# Side chains at the interface of a minibinder and an N-acetyltransferase

The target was a bacterial N-acetyltransferase: MPPRCCLQGNRVLLRPFSPDDITDDYISWLNDPQVVHFSNQRFHHHTEETCKKYLSSFRGTNHLFLKIVDRQNGLTVGTMTAYVSLHHQTVDMGILIGRRQAWGQGLGQDAWSTLMSWFLEEVKVRKATGGTIRSNLAMVRIMENSGMTLEAVRGGQELLEGKPQDLLYYAKFHASP

The starting design was a 75-residue minibinder: SQGKITPILKLAIQYLRLLLFQYGPAESSGETSADVVKDAEELARQPGSTIEDLLERMKSKLPPEAYEHLKNEFQ

Co-folded model of the target and the binder:
């Protein structure tokens, strides 16, 4: 078996998501309305089979699907996505902290900062981005605390509980020349 | 002239880092992912290095599936 890479943050480990990570807990996160409140995942019913299809969609692509592990207790607490354009040297990142008991402890901040720094400093992409709807204040704070800046707003782009929400895009570039 | 890496080799090395994260290096190589990247960068800094040179160097350093991804992207 080839060794699998691990990115180590202060509180988290980030590892490639594998078929064994499609657990009842994971599936329950995706079907929990509070977990997916700000995510388009809320519009779907998730099963083991749909999760396997989603995971398989990353094979043969430049994109990463990762699990977030809490270093203190070894529990998987969430996931990250990284959509990479090699030609434009960009990465668009996403995060979900699915284990509600892990909320409010800085794990999302640590995971986001860890992955973004690896892409900018080790992989050496030109630009890292993330997006969220305006009312997702926790995600806005994570991106701002990671040193990202607001670069674009798509007004009224998504509906949350029937009401239009602005979609915010944040960015950080590799250090200036 | 040494030390400058062409744009196509830069992109290939970026992809190599992603592949090494996902698949790891070939077990038979005995190298870490960092060793493999360092070797790729040293090759890429040699004047006249081509993508074909990089692909040949990486063939034994990546698991077969990872190598095929690299080759198919850059041929």

All structures and effects on binding described here were computed, not measured, and are best read as plausible guesses.

## The aromatic contact on helix 1

The first variant carried F21W, in helix 1 of the binder. F21 lay against a largely hydrophobic patch formed by target residues C5, L7, P16, L64, L66 and W118. Engineered into the starting design, F21W was predicted to preserve binding. Tryptophan met the same residues, and binder Q22 gained contact with target L64. The patch apparently had room for a larger ring without rewarding it, and F21 was kept.

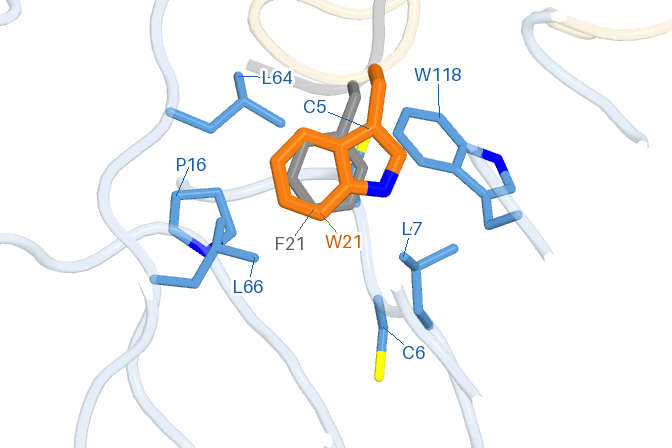
F21W beside target C5, C6, L7, P16, L64, L66 and W118, with the old side chain in gray, the new one in orange and target residues in blue. Only one of the repeated predictions is pictured each time, with dashes for its possible hydrogen bonds; the description keeps to bonds found in a majority of the models.

## Helix 4 and a nearby loop

P63I replaced a binder loop proline that had no consistent contact with the target. Set against the starting design, this variant was an equivalent binder in the prediction. Isoleucine found no lasting partner either, which probably explained the indifference, and the proline stayed.

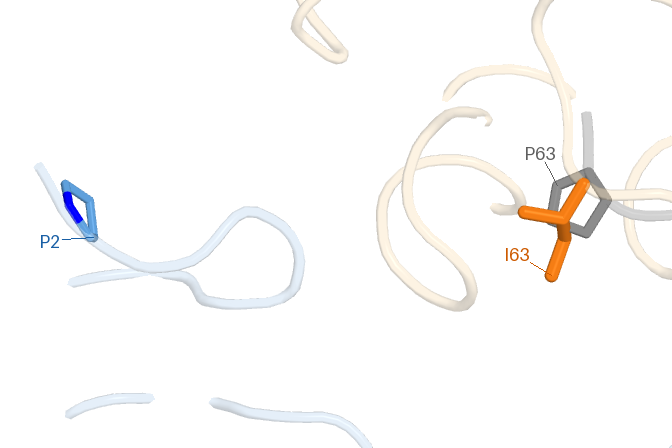
P63I in the binder, with target P2.

E73I changed a helix 4 glutamate that rested against target L86. Against the target, this form was predicted to perform on a par with the starting design. I73 only grazed target N62 and L86. Elsewhere, binder L11 shifted from target Q89 to L86, binder Q14 gained a hydrogen bond to the backbone of target V123, and binder R17 lost contact with V123. These small changes may have offset one another, and the substitution was not retained.

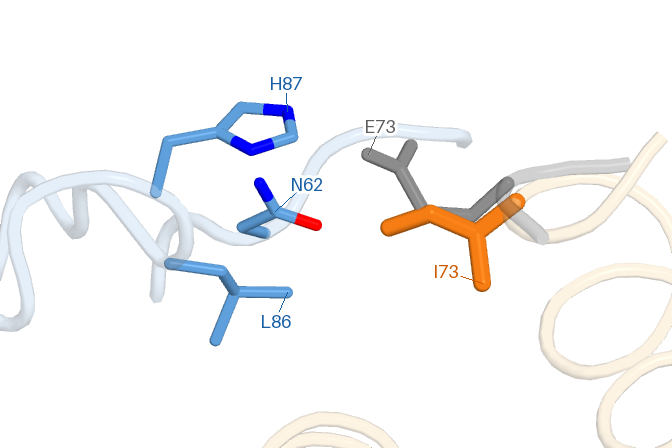
E73I in the binder, with target N62, L86 and H87.

## Helix 1 opposite target V123 and K124

Q14M replaced a binder glutamine that touched target V123 and hydrogen-bonded to the backbone of target K124. Given Q14M, the expected binding was greatly improved. Methionine gave up both contacts and settled against target L86, Q89 and V125. Its flexible, nonpolar side chain probably covered the leucine and valine better than an amide could. An exposed hydrogen bond is often worth little, because water can satisfy both partners in the unbound state. This variant became the best design so far.

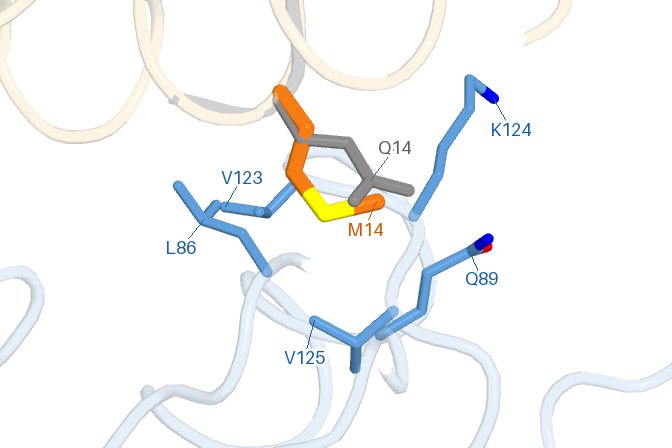
Q14M in the binder, with target L86, Q89, V123, K124 and V125.

## Helix 1 opposite the target's N-terminal region

Q22V altered a binder glutamine that only brushed target R4, P16, H63 and L64. Introduced into the best design so far, it left predicted binding about where it was. Valine made similarly faint contact with target C5, P16 and L64, while binder H69 lost its contact with target G60. Position 22 seemed too peripheral for a small hydrophobic group to bury much surface, and Q22 was kept.

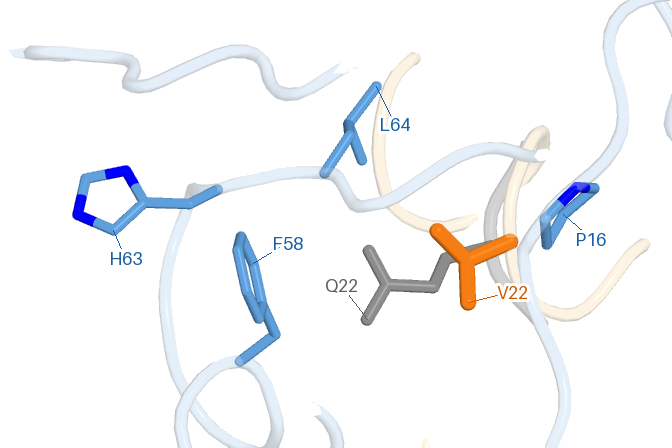
Q22V in the binder, with target P16, F58, H63 and L64.

F21M removed the binder ring that now touched target C5, C6, L7, R15, P16, L64, L66 and W118. Compared with the best design so far, the variant was modelled as an equivalent binder. Methionine covered a smaller area, comprising C5, L7, L66 and W118. Nonpolar contact with this part of the patch appeared sufficient even without a ring. The substitution was not carried forward.

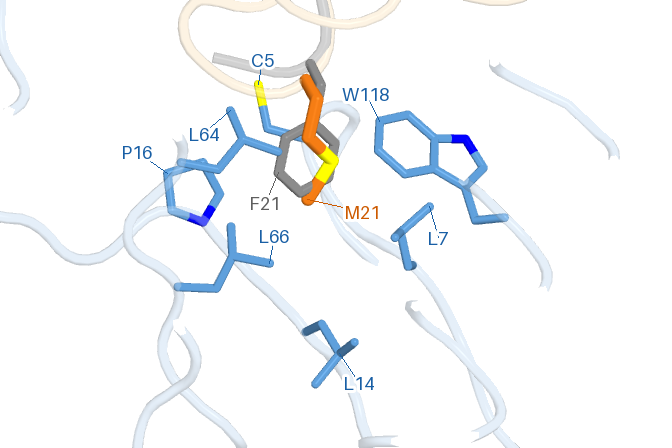
F21M in the binder, with target C5, L7, L14, P16, L64, L66 and W118.

L20D put a negative charge in place of a binder leucine that lightly touched target C5. This form was computed to perform as well as the best design so far. Aspartate also just reached C5, and binder P25 gained contact with target R4. Burying a charge is usually costly, so the tolerance suggested that position 20 remained mostly in water. L20 was retained.

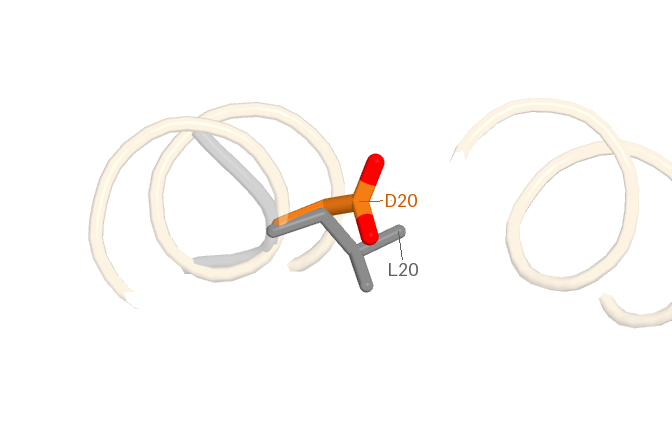
L20D in the binder, with no target residue close enough to be drawn.

## The middle of helix 1

R17K exchanged one basic residue for another. Binder R17 lay against target E122, forming a salt bridge with its side chain and a hydrogen bond with its backbone. With R17K, binding was expected to improve. Lysine kept the backbone hydrogen bond, lost the salt bridge and leaned against target V123. The shorter side chain may have fitted better beside the valine, though the contacts alone did not clearly explain the gain. R17K joined Q14M in the best design so far.

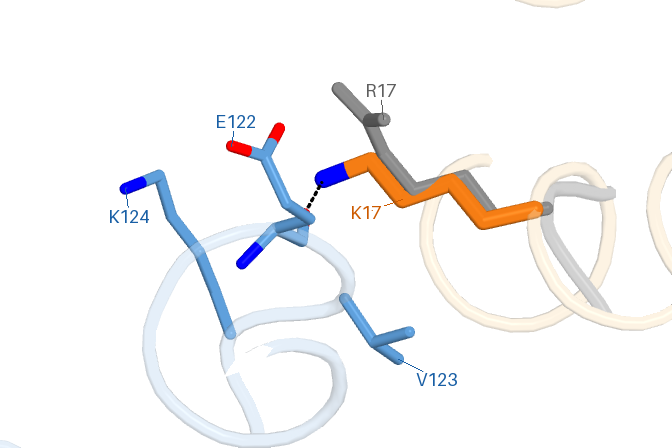
R17K in the binder, with target E122, V123 and K124.

M14R replaced the binder methionine that contacted target L86, Q89 and V125. Built into the best design so far, it was predicted to loosen binding greatly. Arginine touched target Q89 and V123 and hydrogen-bonded to Q89 and the K124 backbone, but no longer met L86 or V125. Binder L11 moved from target Q89 to L86, and binder E65 gained a salt bridge with target R59.

Arginine thus behaved much like the original glutamine: both reached toward the K124 backbone, and both fared far worse than methionine. The likely lesson was that polar bonds here could not replace nonpolar contact with L86 and V125. M14 stayed.

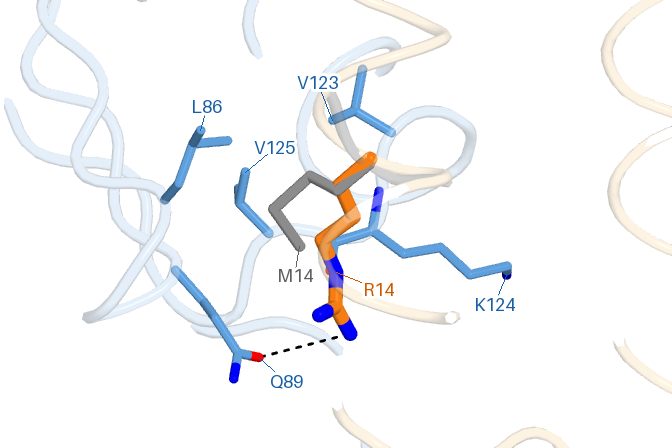
M14R in the binder, with target L86, Q89, V123, K124 and V125.

Y15L changed a binder tyrosine that lay against target N62 and L86. Set against the best design so far, the variant was a stronger binder in the prediction. Leucine kept the L86 contact and released N62, while binder H69, on helix 4, gained contact with target T61 and a hydrogen bond to N62. Removing the bulky ring may have let the histidine engage this target loop, an example of how a substitution can act through a neighbour. Y15L was carried forward with Q14M and R17K.

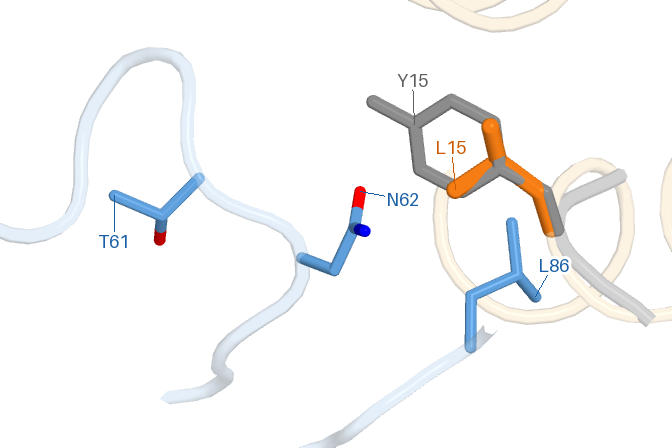
Y15L in the binder, with target T61, N62 and L86.

## The binder loop at position 31

E31M replaced a loop glutamate that had no persistent partner on the target. Given this substitution, the expected binding was unaltered. Methionine also made no regular contact, so its hydrophobic side chain presumably had no target surface to cover. E31 was kept.

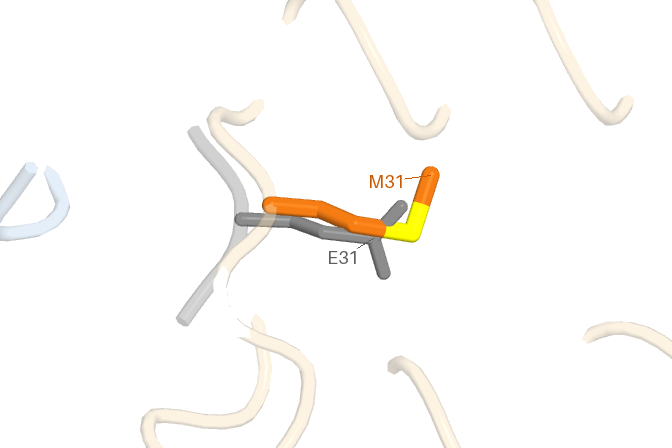
E31M in the binder, with no target residue near enough to be shown.

## The patch around target W118

F21Q placed an amide where the binder's phenylalanine touched target C5, C6, L7, R15, P16, L64, L66 and W118. Engineered into the best design so far, it weakened predicted binding. Glutamine hydrogen-bonded to the C5 backbone but retained packing only with L7 and W118. Binder L15 gained contact with target N62, and binder P25 formed a backbone hydrogen bond with target R4.

Glutamine is close in size to methionine, which had been tolerated, so the loss probably came from setting a polar group against a hydrophobic surface. F21 remained.

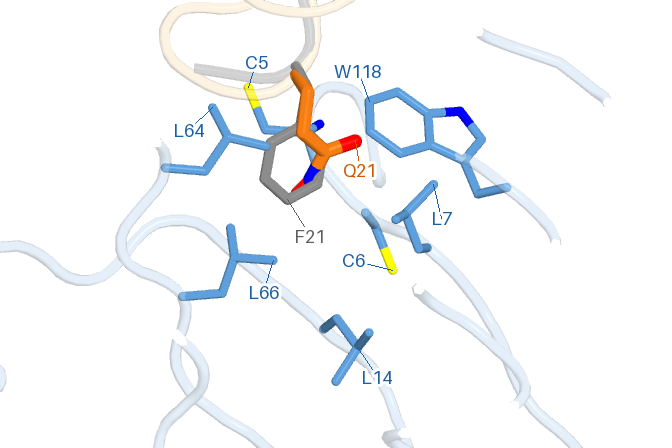
F21Q in the binder, with target C5, C6, L7, L14, L64, L66 and W118.

## The rim around target L86

L11R changed a helix 1 leucine that rested on target Q89. Against the target, this form was predicted to match the best design so far. Arginine lay along target L86 and H87 instead, while binder L15 gained contact with target N62 and binder L18 with target L64. At the rim, arginine could plausibly pack with its aliphatic stem and leave its charge in water. It was not adopted.

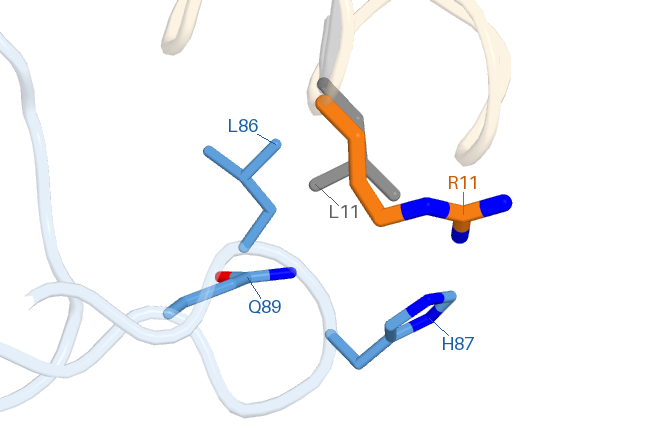
L11R in the binder, with target L86, H87 and Q89.

E73Q removed the charge from the binder glutamate that touched target L86. With E73Q, binding was expected to stay about the same. Glutamine held the L86 contact and added a hydrogen bond to target N62, which binder L15 also now touched. Together with E73I, this suggested that neither charge nor hydrogen bonding mattered much at position 73. E73 stayed.

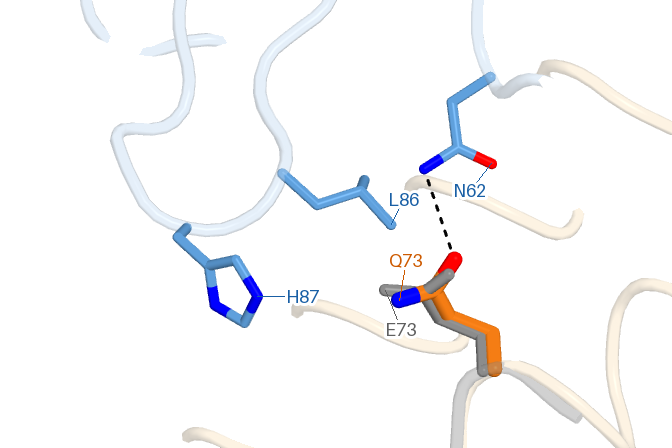
E73Q in the binder, with target N62, L86 and H87.

## The binder loop at position 27

E27D shortened an acidic loop residue that made no sustained contact with the target. Placed in the best design so far, it was predicted to preserve binding. Aspartate likewise formed no stable contact, and with the charge unchanged, the target probably saw little difference. E27 was retained.

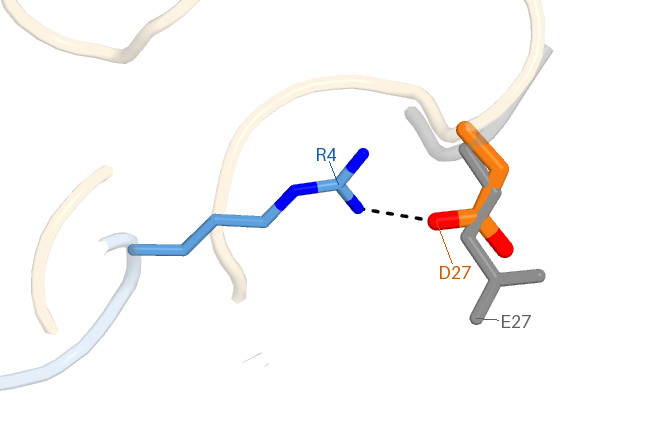
E27D in the binder, with target R4.

## Binder position 21 and the target surface around it

F21M was tried again, now in a design that also carried R17K and Y15L. Binder F21 still contacted target C5, C6, L7, R15, P16, L64, L66 and W118. Relative to the best design so far, the variant was computed to be an equivalent binder. Methionine touched C5, C6, L7, R15, L64 and W118, and binder L15 gained contact with target N62. Its footprint differed from the earlier one, suggesting that a flexible nonpolar chain could cover this patch in more than one way. F21 was kept.

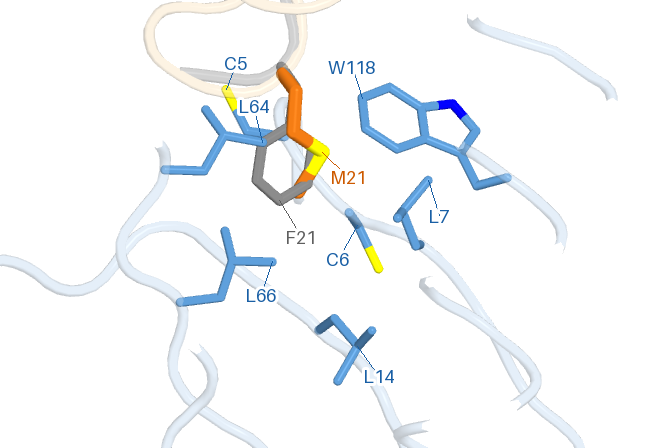
F21M in the binder, drawn with target C5, C6, L7, L14, L64, L66 and W118.

F21Y added a hydroxyl to the same ring, in the same patch around target L7 and W118. This form performed on a par with the best design so far in the prediction. Tyrosine kept all the phenylalanine's contacts and hydrogen-bonded to the backbones of target L14 and R15, while its own backbone bonded to that of target C5. Unlike glutamine, it brought a polar group without sacrificing the nonpolar surface. The new bonds may only have repaid the cost of removing water, and the substitution was not adopted.

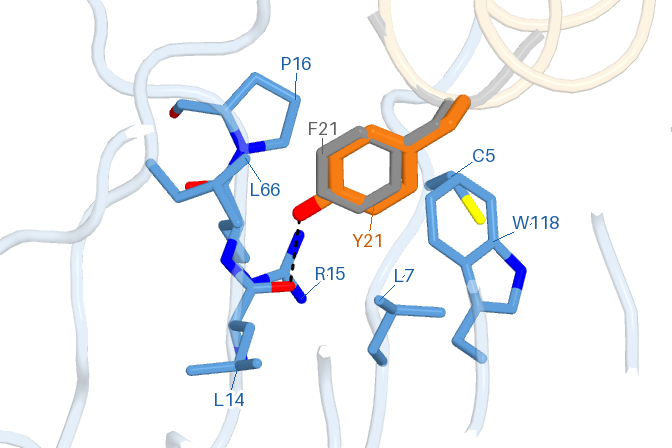
F21Y in the binder, with target C5, L7, L14, R15, P16, L66 and W118.

## Charge on the binder loop

E31R reversed the charge of the loop glutamate at position 31, which had no regular contact with the target. Given E31R, the expected binding was unchanged. Arginine found no steady partner either. Acidic, nonpolar and basic residues had all behaved alike here, as would suit a position outside the interface, and E31 stayed.

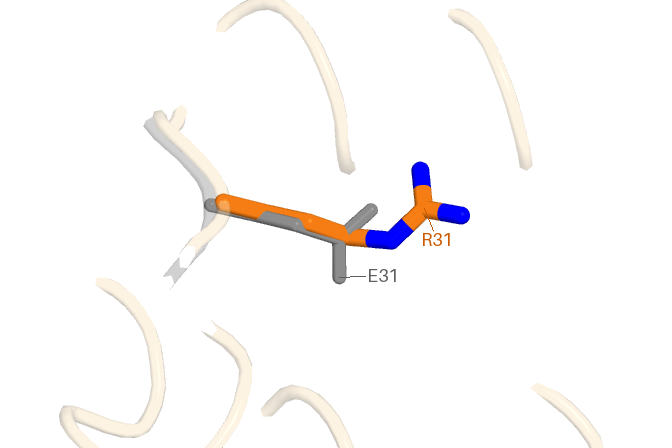
E31R in the binder, with no target residue close enough to appear.

## The interface as a whole

The best design overall carried Q14M, Y15L and R17K, and was predicted to bind far better than the starting design, with a confidently modelled interface.

Its sequence was: SQGKITPILKLAIMLLKLLLFQYGPAESSGETSADVVKDAEELARQPGSTIEDLLERMKSKLPPEAYEHLKNEFQ

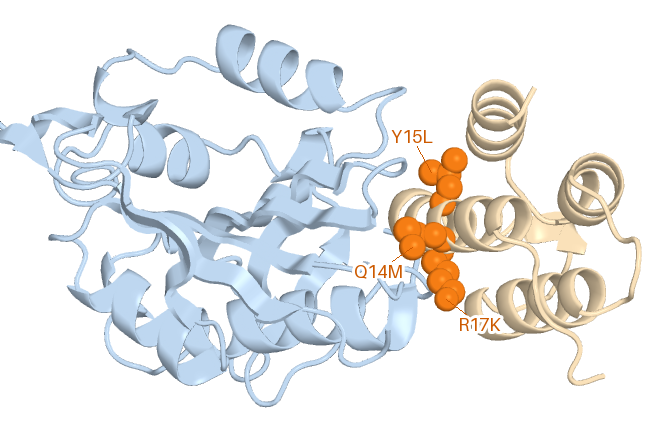
The whole final complex, with the target in pale blue, the binder in pale orange and the side chains that differ from the start (Q14M, Y15L and R17K) as orange spheres.

The predictions favored a binder with a mostly nonpolar face on helix 1. Position 14 had the largest effect and did best with methionine reaching target L86, Q89 and V125. Position 21 called for a sizeable hydrophobic or aromatic side chain against the patch around target L7 and W118, with phenylalanine, tryptophan, tyrosine and methionine serving about equally. Between them, binder L18 sat against target V84, W118, F119 and V123. It looked like a hydrophobic anchor, although no variant tested it.

Beside this core, the predictions preferred leucine to tyrosine at position 15, against target L86, and lysine to arginine at position 17, against target E122 and V123. Helix 4 supplied a flanking surface: binder E65 paired with target R59, binder H69 met target G60, T61 and N62, and binder E73 and F74 touched target L86. Of these helix 4 residues only E73 was varied, and it tolerated the substitutions tried, as did positions 11, 20 and 22 and loop positions 27, 31 and 63.

The predictions argued against glutamine or arginine at position 14 and glutamine at position 21, each of which made hydrogen bonds at the expense of nonpolar contact. On this target they favored covering the hydrophobic surface first, with polar groups placed where they left that coverage intact.